Researcher: The target is a Mesorhizobium polymerase nucleotidyl transferase domain-containing protein, or one domain of it: MTAGEIAAYLLGCCGSLGRFESYMFGSTLNGIGEDIDILVVGSVGDALSQLKQELQSASECLPLHILYMQSTEVQHTEFVTREKCVPLTQLASSVAV

The starting binder is a nanobody, numbered sequentially along its chain: QVQLVESGGGLVQAEGSLRLSCLVSGDTSDATSIGWYRQAPGKQREFVARIILDRFIAYADSVRGRFTISKDNSKKTLYLQMGSLQPEDTAVYYCRLDTLRDYWGQGTQVTVSS

Co-folded model of the target and the binder:
């Protein structure tokens, strides 16, 4: 599966995912490597707990590596910029009609 | 299965130091971060420090400058060097590994006397 196909799959099967900023990073963006690195940005709470369950179920089909960060952590580390993260919605729209 | 075992807690006077250890065993190939949390009596568990992807370090504001997180991959051990300890640092300290599921240790007690 391409990065765009993976993003579309995750957004479709994880109904809670659209409630968070989510990104792909790492070598899967370039078609290299076997692990799919996903960043989810958001606060702890019931919505995040629901998303974690959905992503655990999706991990039965995909080799997911999920990193959860709060917005302040992302800002302090500059993670999105330094890791060249791409939003899942952007990746998914590259395969949608 | 992943297991996390904390050690190094104890009683220390204010302004003192302790080093906590967390021994990690099991398959950690899908882990994205490892870190420390703490819970004082009657309070919610709070973030202390973590290492993200072996490259990024985050600290809670209350410990920045006093605590240092590190790890030794050859020993599969996470460390927390705690300096300038104050009574408000008294808590059970937990190691946490972030994978697809959350793994927690059983905790180690740190008590800082005034």
């Amino acid at each position: 599966m391409t990065a765009g196909e993976i993003a579309a799959y995750l957004l479709g099967c994880c109904g809670s995912l659209g409630r968070f900023e989510s990104y792909m990073f790492g070598s899967t963006l370039n078609g290299i490597g076997e692990d799919i690195d996903i960043l989810v940005v958001g606060s702890v709470g019931d919505a995040l707990s629901q998303l974690k369950q959905e992503l655990q179920s999706a991990s039965e089909c995909l080799p997911l590596h999920i990193l959860y960060m709060q917005s302040t952590e992302v800002q302090h580390t500059e993670f999105v910029t330094r890791e060249k993260c791409v939003p899942l919605t952007q990746l998914a729209s590259s395969v949608a009609v | 299965q992943v297991q996390l075992v904390e050690s190094g807690g104890g009683l220390v006077q204010a302004e003192g130091s302790l080093r906590l250890s967390c021994l990690v065993s099991g398959d950690t190939s899908d882990a994205t971060s490892i870190g420390w949390y703490r819970q004082a009596p009657g309070k919610q568990r709070e973030f202390v420090a973590r290492i993200i992807l072996d490259r990024f370090i985050a600290y809670a504001d209350s410990v920045r400058g006093r605590f240092t997180i590190s790890k030794d991959n050859s020993k599969k051990t996470l460390y927390l060097q705690m300096g300038s300890l104050q009574p408000e640092d008294t808590a059970v300290y937990y190691c946490r590994l972030d994978t697809l599921r959350d793994y927690w240790g059983q905790g180690t007690q740190v008590t800082v006397s005034s």

Where do they meet?

Modeller: At the target's strand from His65 to Met69, its loop residue Phe25, and helical residues including Lys52, Glu73, Phe79 and Glu83. All structures and outcomes here are computed, not measured, and real binding may differ. Each mutant is compared with the parent, the best design so far.

Researcher: Tighter or looser binding after L100D?

Modeller: Looser, by prediction. Leu100 in CDR3 rests against target Ile66, and the mutant cannot be placed reliably. Aspartate probably suits that hydrophobic neighbour poorly.

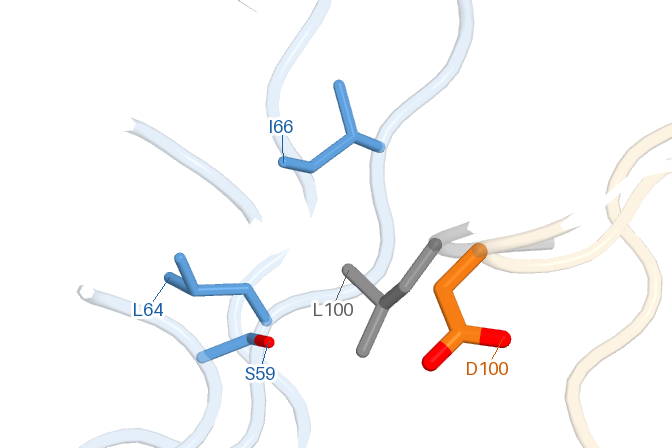
L100D near target Ser59, Leu64 and Ile66, with the old side chain gray, the new one orange and target residues blue. Only one of the repeated predictions is pictured each time, with dashes for its possible hydrogen bonds; a bond that most other predictions lack is treated as absent in the text.

Researcher: How does S33F affect affinity?

Modeller: Predicted affinity decreases. Ser33 in CDR1 only grazes target Leu67. The mutant's placement is uncertain, but there may be no room for a ring.

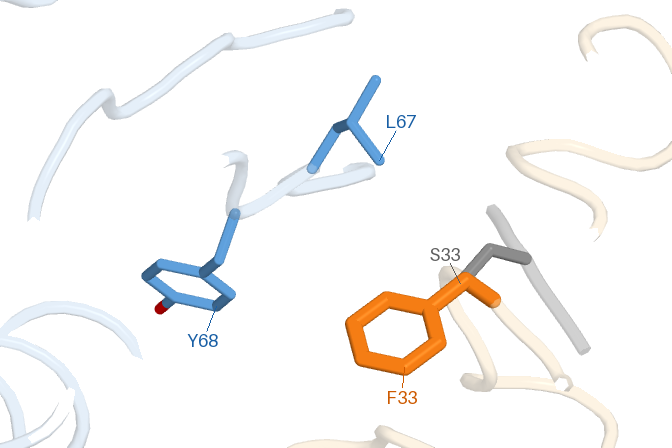
S33F beside target Leu67 and Tyr68.

Researcher: In what direction, if any, would L100F move binding?

Modeller: Downward, in the model. Leucine's contact with target Ile66 gives way to an uncertain arrangement. Since aspartate also loses, this position seems to need shape as well as hydrophobicity.

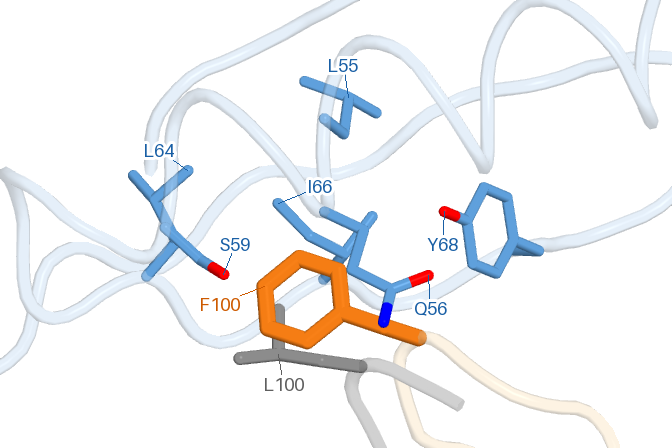
L100F among target Leu55, Gln56, Ile66 and Tyr68.

Researcher: Tighter or looser after R50L?

Modeller: Looser is the prediction. Arg50 in CDR2 forms a salt bridge with target Glu73 and a hydrogen bond to the backbone of target Tyr68. No dependable structure emerges for the mutant, but leucine's side chain can make neither interaction.

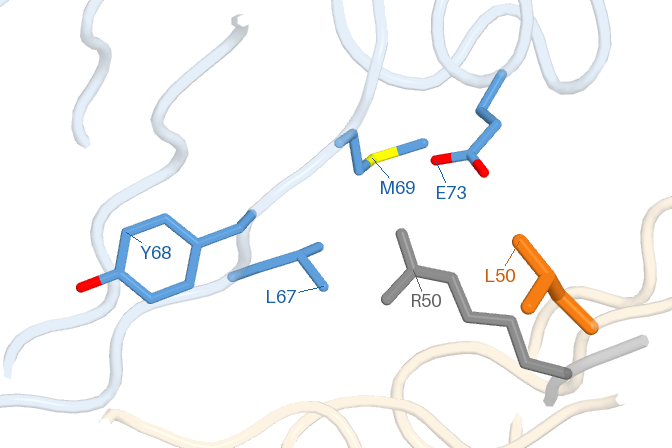
R50L near target Tyr68 and Glu73.

Researcher: What is the effect of T99P on affinity?

Modeller: It is expected to decrease. Thr99 in CDR3 has no consistent target contact and the mutant's position is unresolved, so contacts don't explain this. Proline might distort the loop.

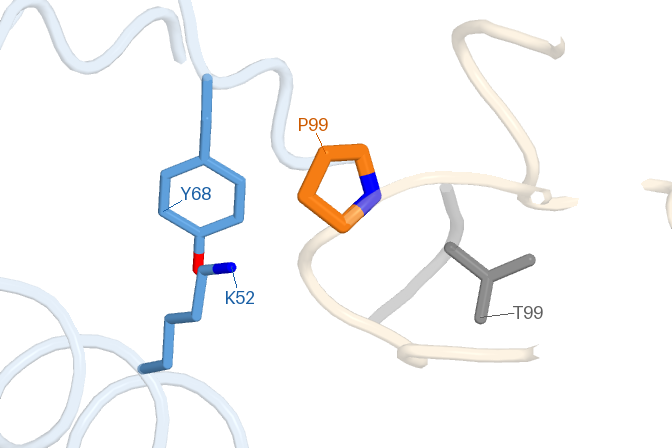
T99P laid onto the parent's pose, near target Lys52 and Tyr68.

Researcher: Which way would F56W move binding?

Modeller: It is predicted to stay put, so phenylalanine remains. Phe56 in CDR2 lies against target Thr77, Phe79, Arg82 and Glu83. Tryptophan may offer similar aromatic packing, though its contacts are unclear.

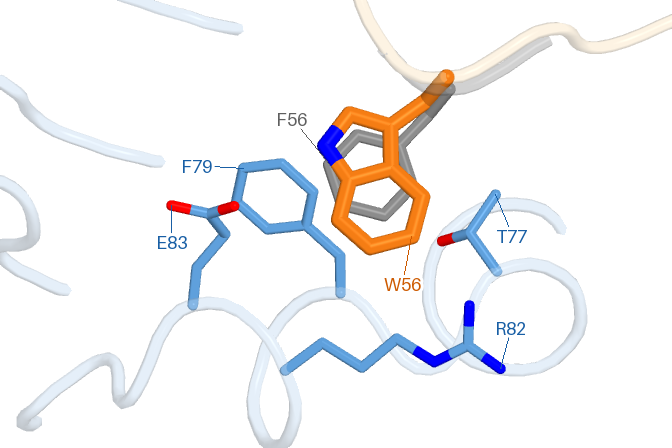
F56W with target Thr77, Phe79, Arg82 and Glu83.

Researcher: Tighter or looser with S29T?

Modeller: Neither, really, as modelled, and the starting design remains the parent. Ser29 in CDR1 just brushes target His65, so little is probably at stake, although the mutant's geometry is uncertain.

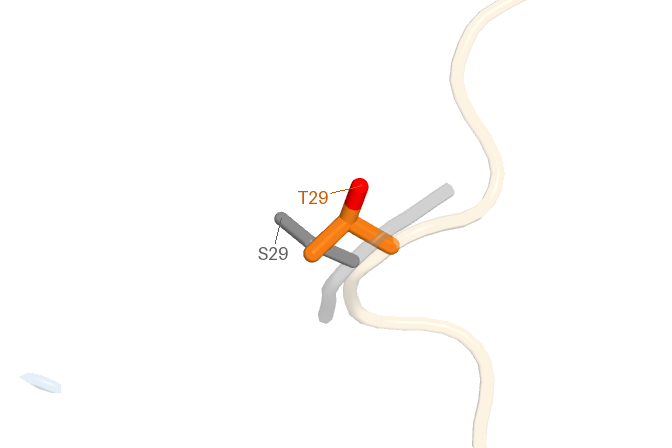
S29T, with no target residue close enough to draw.

Researcher: Evaluate the effect of A58L on affinity.

Modeller: Predicted affinity increases greatly. Ala58 in CDR2 scarcely reaches target Glu73, whereas leucine settles against Glu73, His76 and Thr77. Binder Arg50 also gains packing with target Glu73, and binder Ile52 with target Met69. The longer side chain apparently fills a gap along the helix and seats its neighbours better. This mutant becomes the parent.

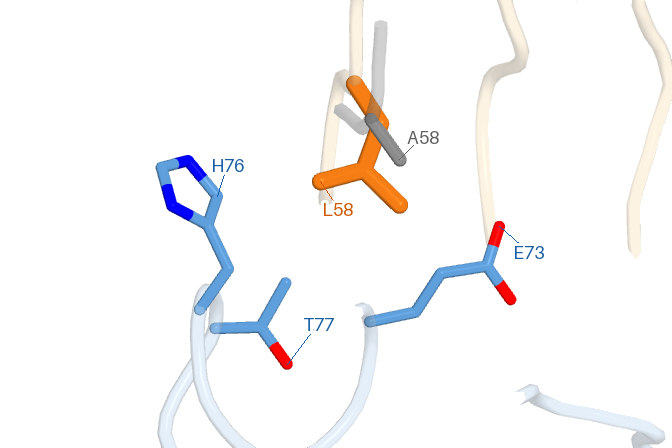
A58L beside target Glu73, His76 and Thr77.

Researcher: In what direction would F56Y move binding?

Modeller: Upward, by prediction. The ring keeps its contacts with target Thr77, Phe79, Arg82 and Glu83, and tyrosine adds a hydrogen bond to Glu83. Since tryptophan brings no gain on the earlier parent, the hydroxyl probably matters more than size. F56Y is carried forward.

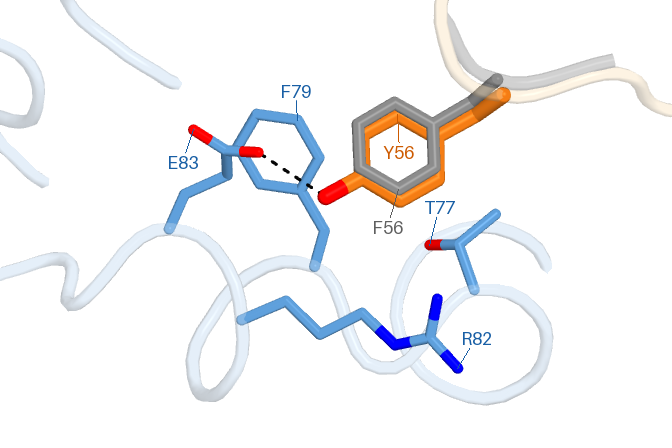
F56Y among target Thr77, Phe79, Arg82 and Glu83.

Researcher: Tighter or looser after D102Y?

Modeller: Tighter, as computed. Asp102 in CDR3 forms a salt bridge with target Lys52, while tyrosine lies against both Lys52 and Tyr68. Binder Leu100 gains a backbone hydrogen bond to target Tyr68, and binder Arg96 no longer sits near the like charge of Lys52. Together these changes seem to outweigh the lost bridge. The parent is now A58L+F56Y+D102Y.

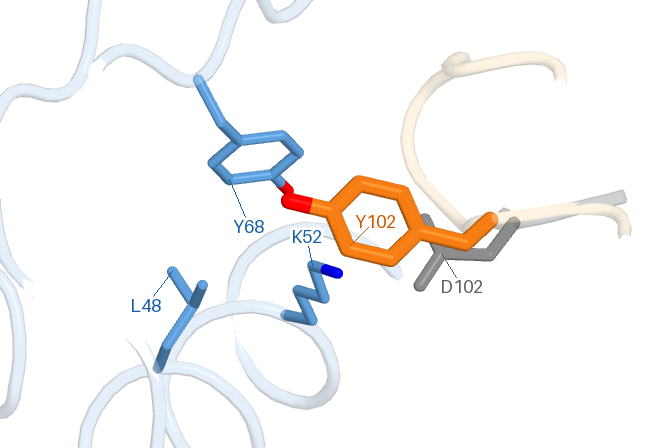
D102Y near target Leu48, Lys52 and Tyr68.

Researcher: What does T32E do to affinity?

Modeller: Modelled affinity falls sharply. Thr32 in CDR1 nestles against target His65, Ile66 and Leu67 and hydrogen-bonds to the Ile66 backbone. Glutamate gains a hydrogen bond to His65 but loses Ile66 and approaches target Asp37, which likely repels it. Binder Leu53 also loses target Phe25, although binder Tyr56 picks up packing with target Arg82.

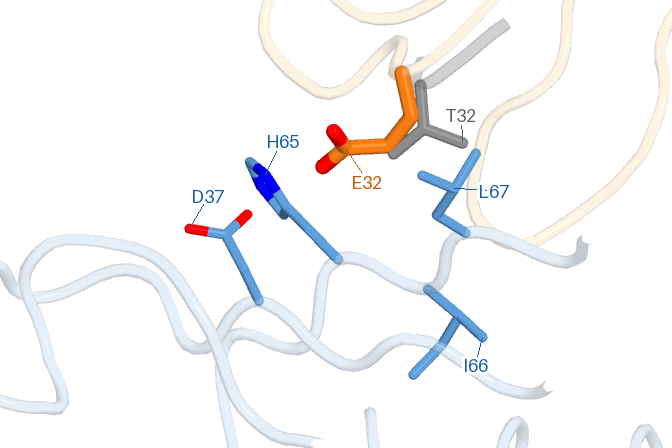
T32E with target Asp37, His65, Ile66 and Leu67.

Researcher: Which way, if any, would L53W move binding?

Modeller: Steeply downward, in the prediction. Leu53 in CDR2 sits among target Phe25, Leu67 and Phe79. The mutant has no trustworthy placement, and tryptophan is probably too bulky for this hydrophobic cluster.

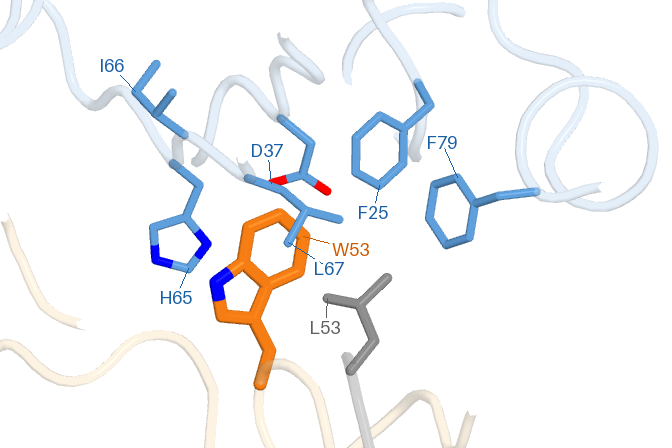
L53W near target Phe25, Asp37, Leu67 and Phe79.

Researcher: Tighter or looser with L53M?

Modeller: Neither, by prediction, so leucine stays. Methionine touches the same target residues, Phe25, Leu67 and Phe79, suggesting that a flexible nonpolar chain of similar size serves about as well.

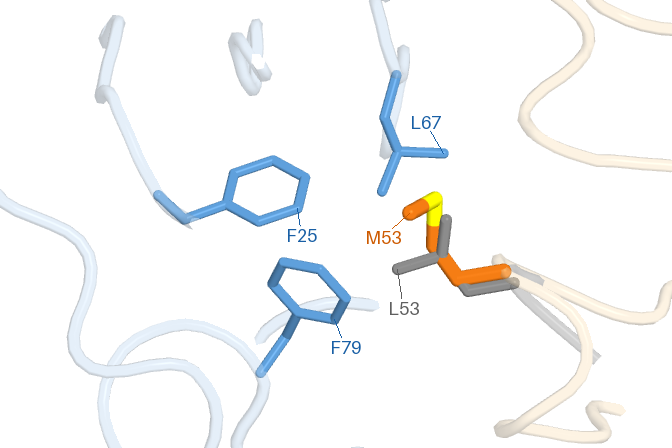
L53M among target Phe25, Leu67 and Phe79.

Researcher: Evaluate the effect of L53K.

Modeller: Expected affinity decreases greatly. Lysine trades leucine's hydrophobic contacts for a salt bridge with target Asp37, and binder Leu100 loses target Gln56. The charge pair seems a poor replacement for that packing.

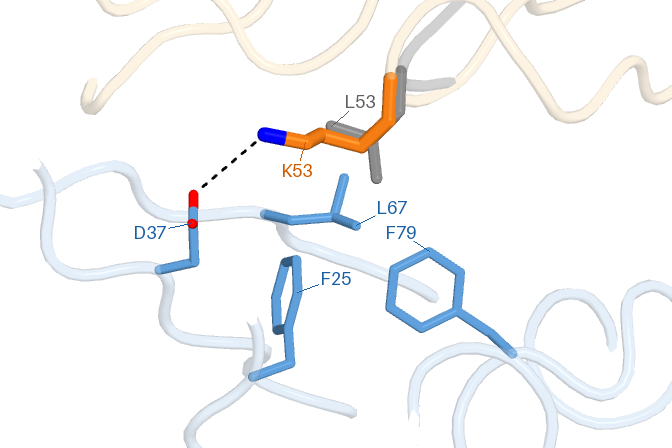
L53K with target Phe25, Asp37, Leu67 and Phe79.

Researcher: In what direction would I52T move binding?

Modeller: Far downward, as modelled. Ile52 in CDR2 covers target Leu67 and Met69. The mutant's arrangement is unsettled, but the smaller, polar threonine presumably covers these nonpolar side chains poorly.

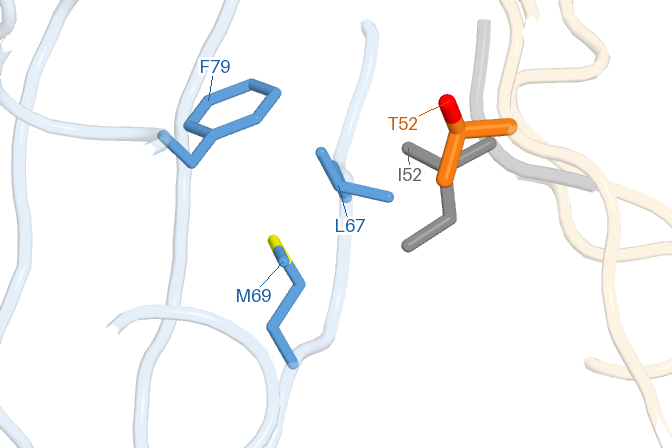
I52T laid onto the parent's pose, near target Leu67, Met69 and Phe79.

Researcher: Tighter or looser after S29M?

Modeller: Neither is expected, and serine stays. Methionine, like serine, only skims target His65. With threonine also neutral, the position looks peripheral.

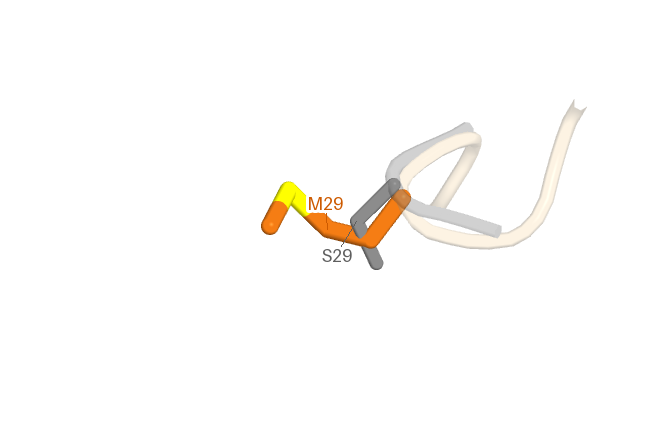
S29M, with no target residue near enough to show.

Researcher: How does T32F affect affinity?

Modeller: Computed affinity drops sharply. Phenylalanine keeps threonine's packing partners and adds target Phe25 and Asp37, but loses the hydrogen bond to Ile66. Binder Leu53 swaps target Phe25 for Glu83, and binder Tyr56 picks up target Arg82. Binder Leu100 loses target Leu55 and its backbone bond to Tyr68. Both substitutions at position 32 break the Ile66 bond and disturb Leu53, suggesting that threonine's small size and hydroxyl both matter.

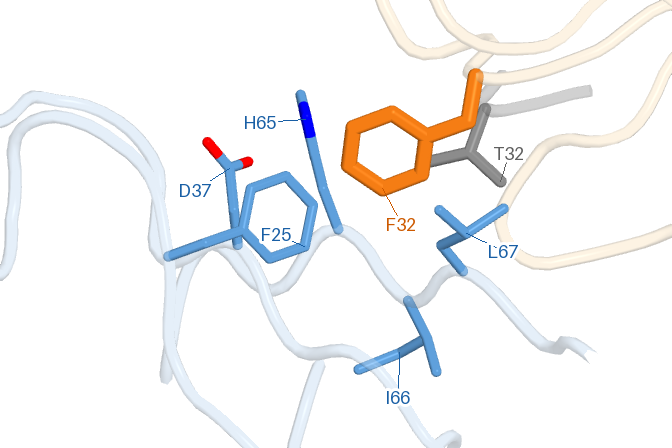
T32F among target Phe25, Asp37, His65, Ile66 and Leu67.

Researcher: Which way would Y102I move binding?

Modeller: Strongly downward, by prediction. Isoleucine keeps contact with target Lys52 but loses Tyr68, and binder Leu100 loses target Gln56. Aspartate also misses Tyr68, so the ring's reach is probably what counts.

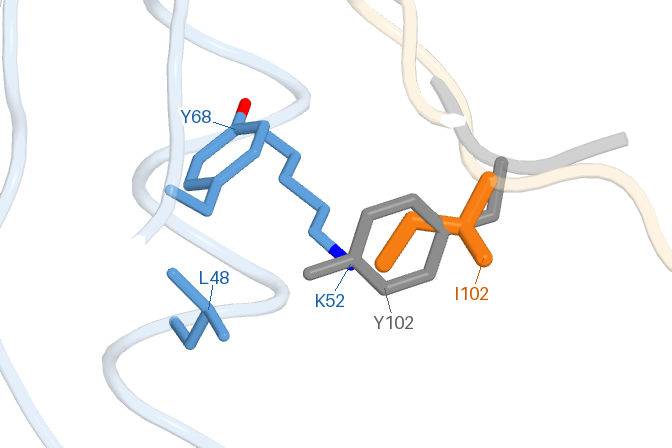
Y102I beside target Leu48, Lys52 and Tyr68.

Researcher: Which design is best overall?

Modeller: A58L+F56Y+D102Y, which has a confidently modelled interface and is predicted to bind far better than the start: QVQLVESGGGLVQAEGSLRLSCLVSGDTSDATSIGWYRQAPGKQREFVARIILDRYILYADSVRGRFTISKDNSKKTLYLQMGSLQPEDTAVYYCRLDTLRYYWGQGTQVTVSS

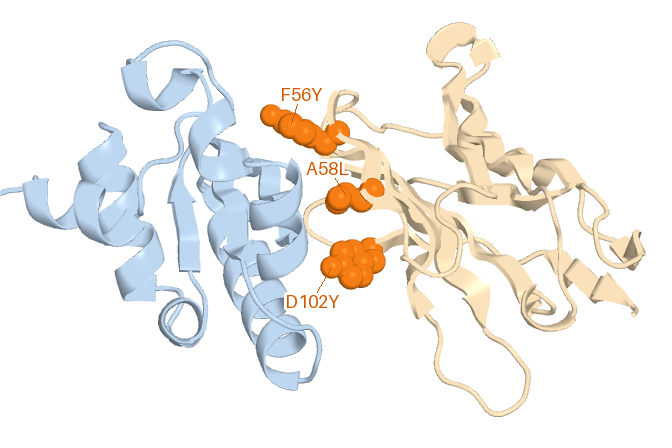
The final complex, with the target pale blue, the binder pale orange and the side chains of A58L+F56Y+D102Y as orange spheres.

Researcher: What does this target want from a binder?

Modeller: Along the target's strand, the predictions favor a close fit with hydrogen bonds: binder Thr32 bonding to Ile66, Leu100 touching Ile66 and bonding through its backbone to Tyr68, and Arg50 linking Tyr68 with Glu73. They favor medium-sized nonpolar side chains nearby, with binder Ile52 over Leu67 and Met69, and leucine or methionine at 53 among Phe25, Leu67 and Phe79.

On the target's helices, they favor binder Leu58 against Glu73, His76 and Thr77, Tyr56 bonding to Glu83, and Tyr102 reaching from Lys52 to Tyr68. Binder Arg55 also pairs with Glu83, though no substitution tests it, while position 29 appears tolerant.

They disfavor large rings at binder positions 32, 33, 53 and 100, acidic residues at 32 and 100, lysine at 53, proline at 99, and smaller replacements for Arg50, Ile52 or Tyr102.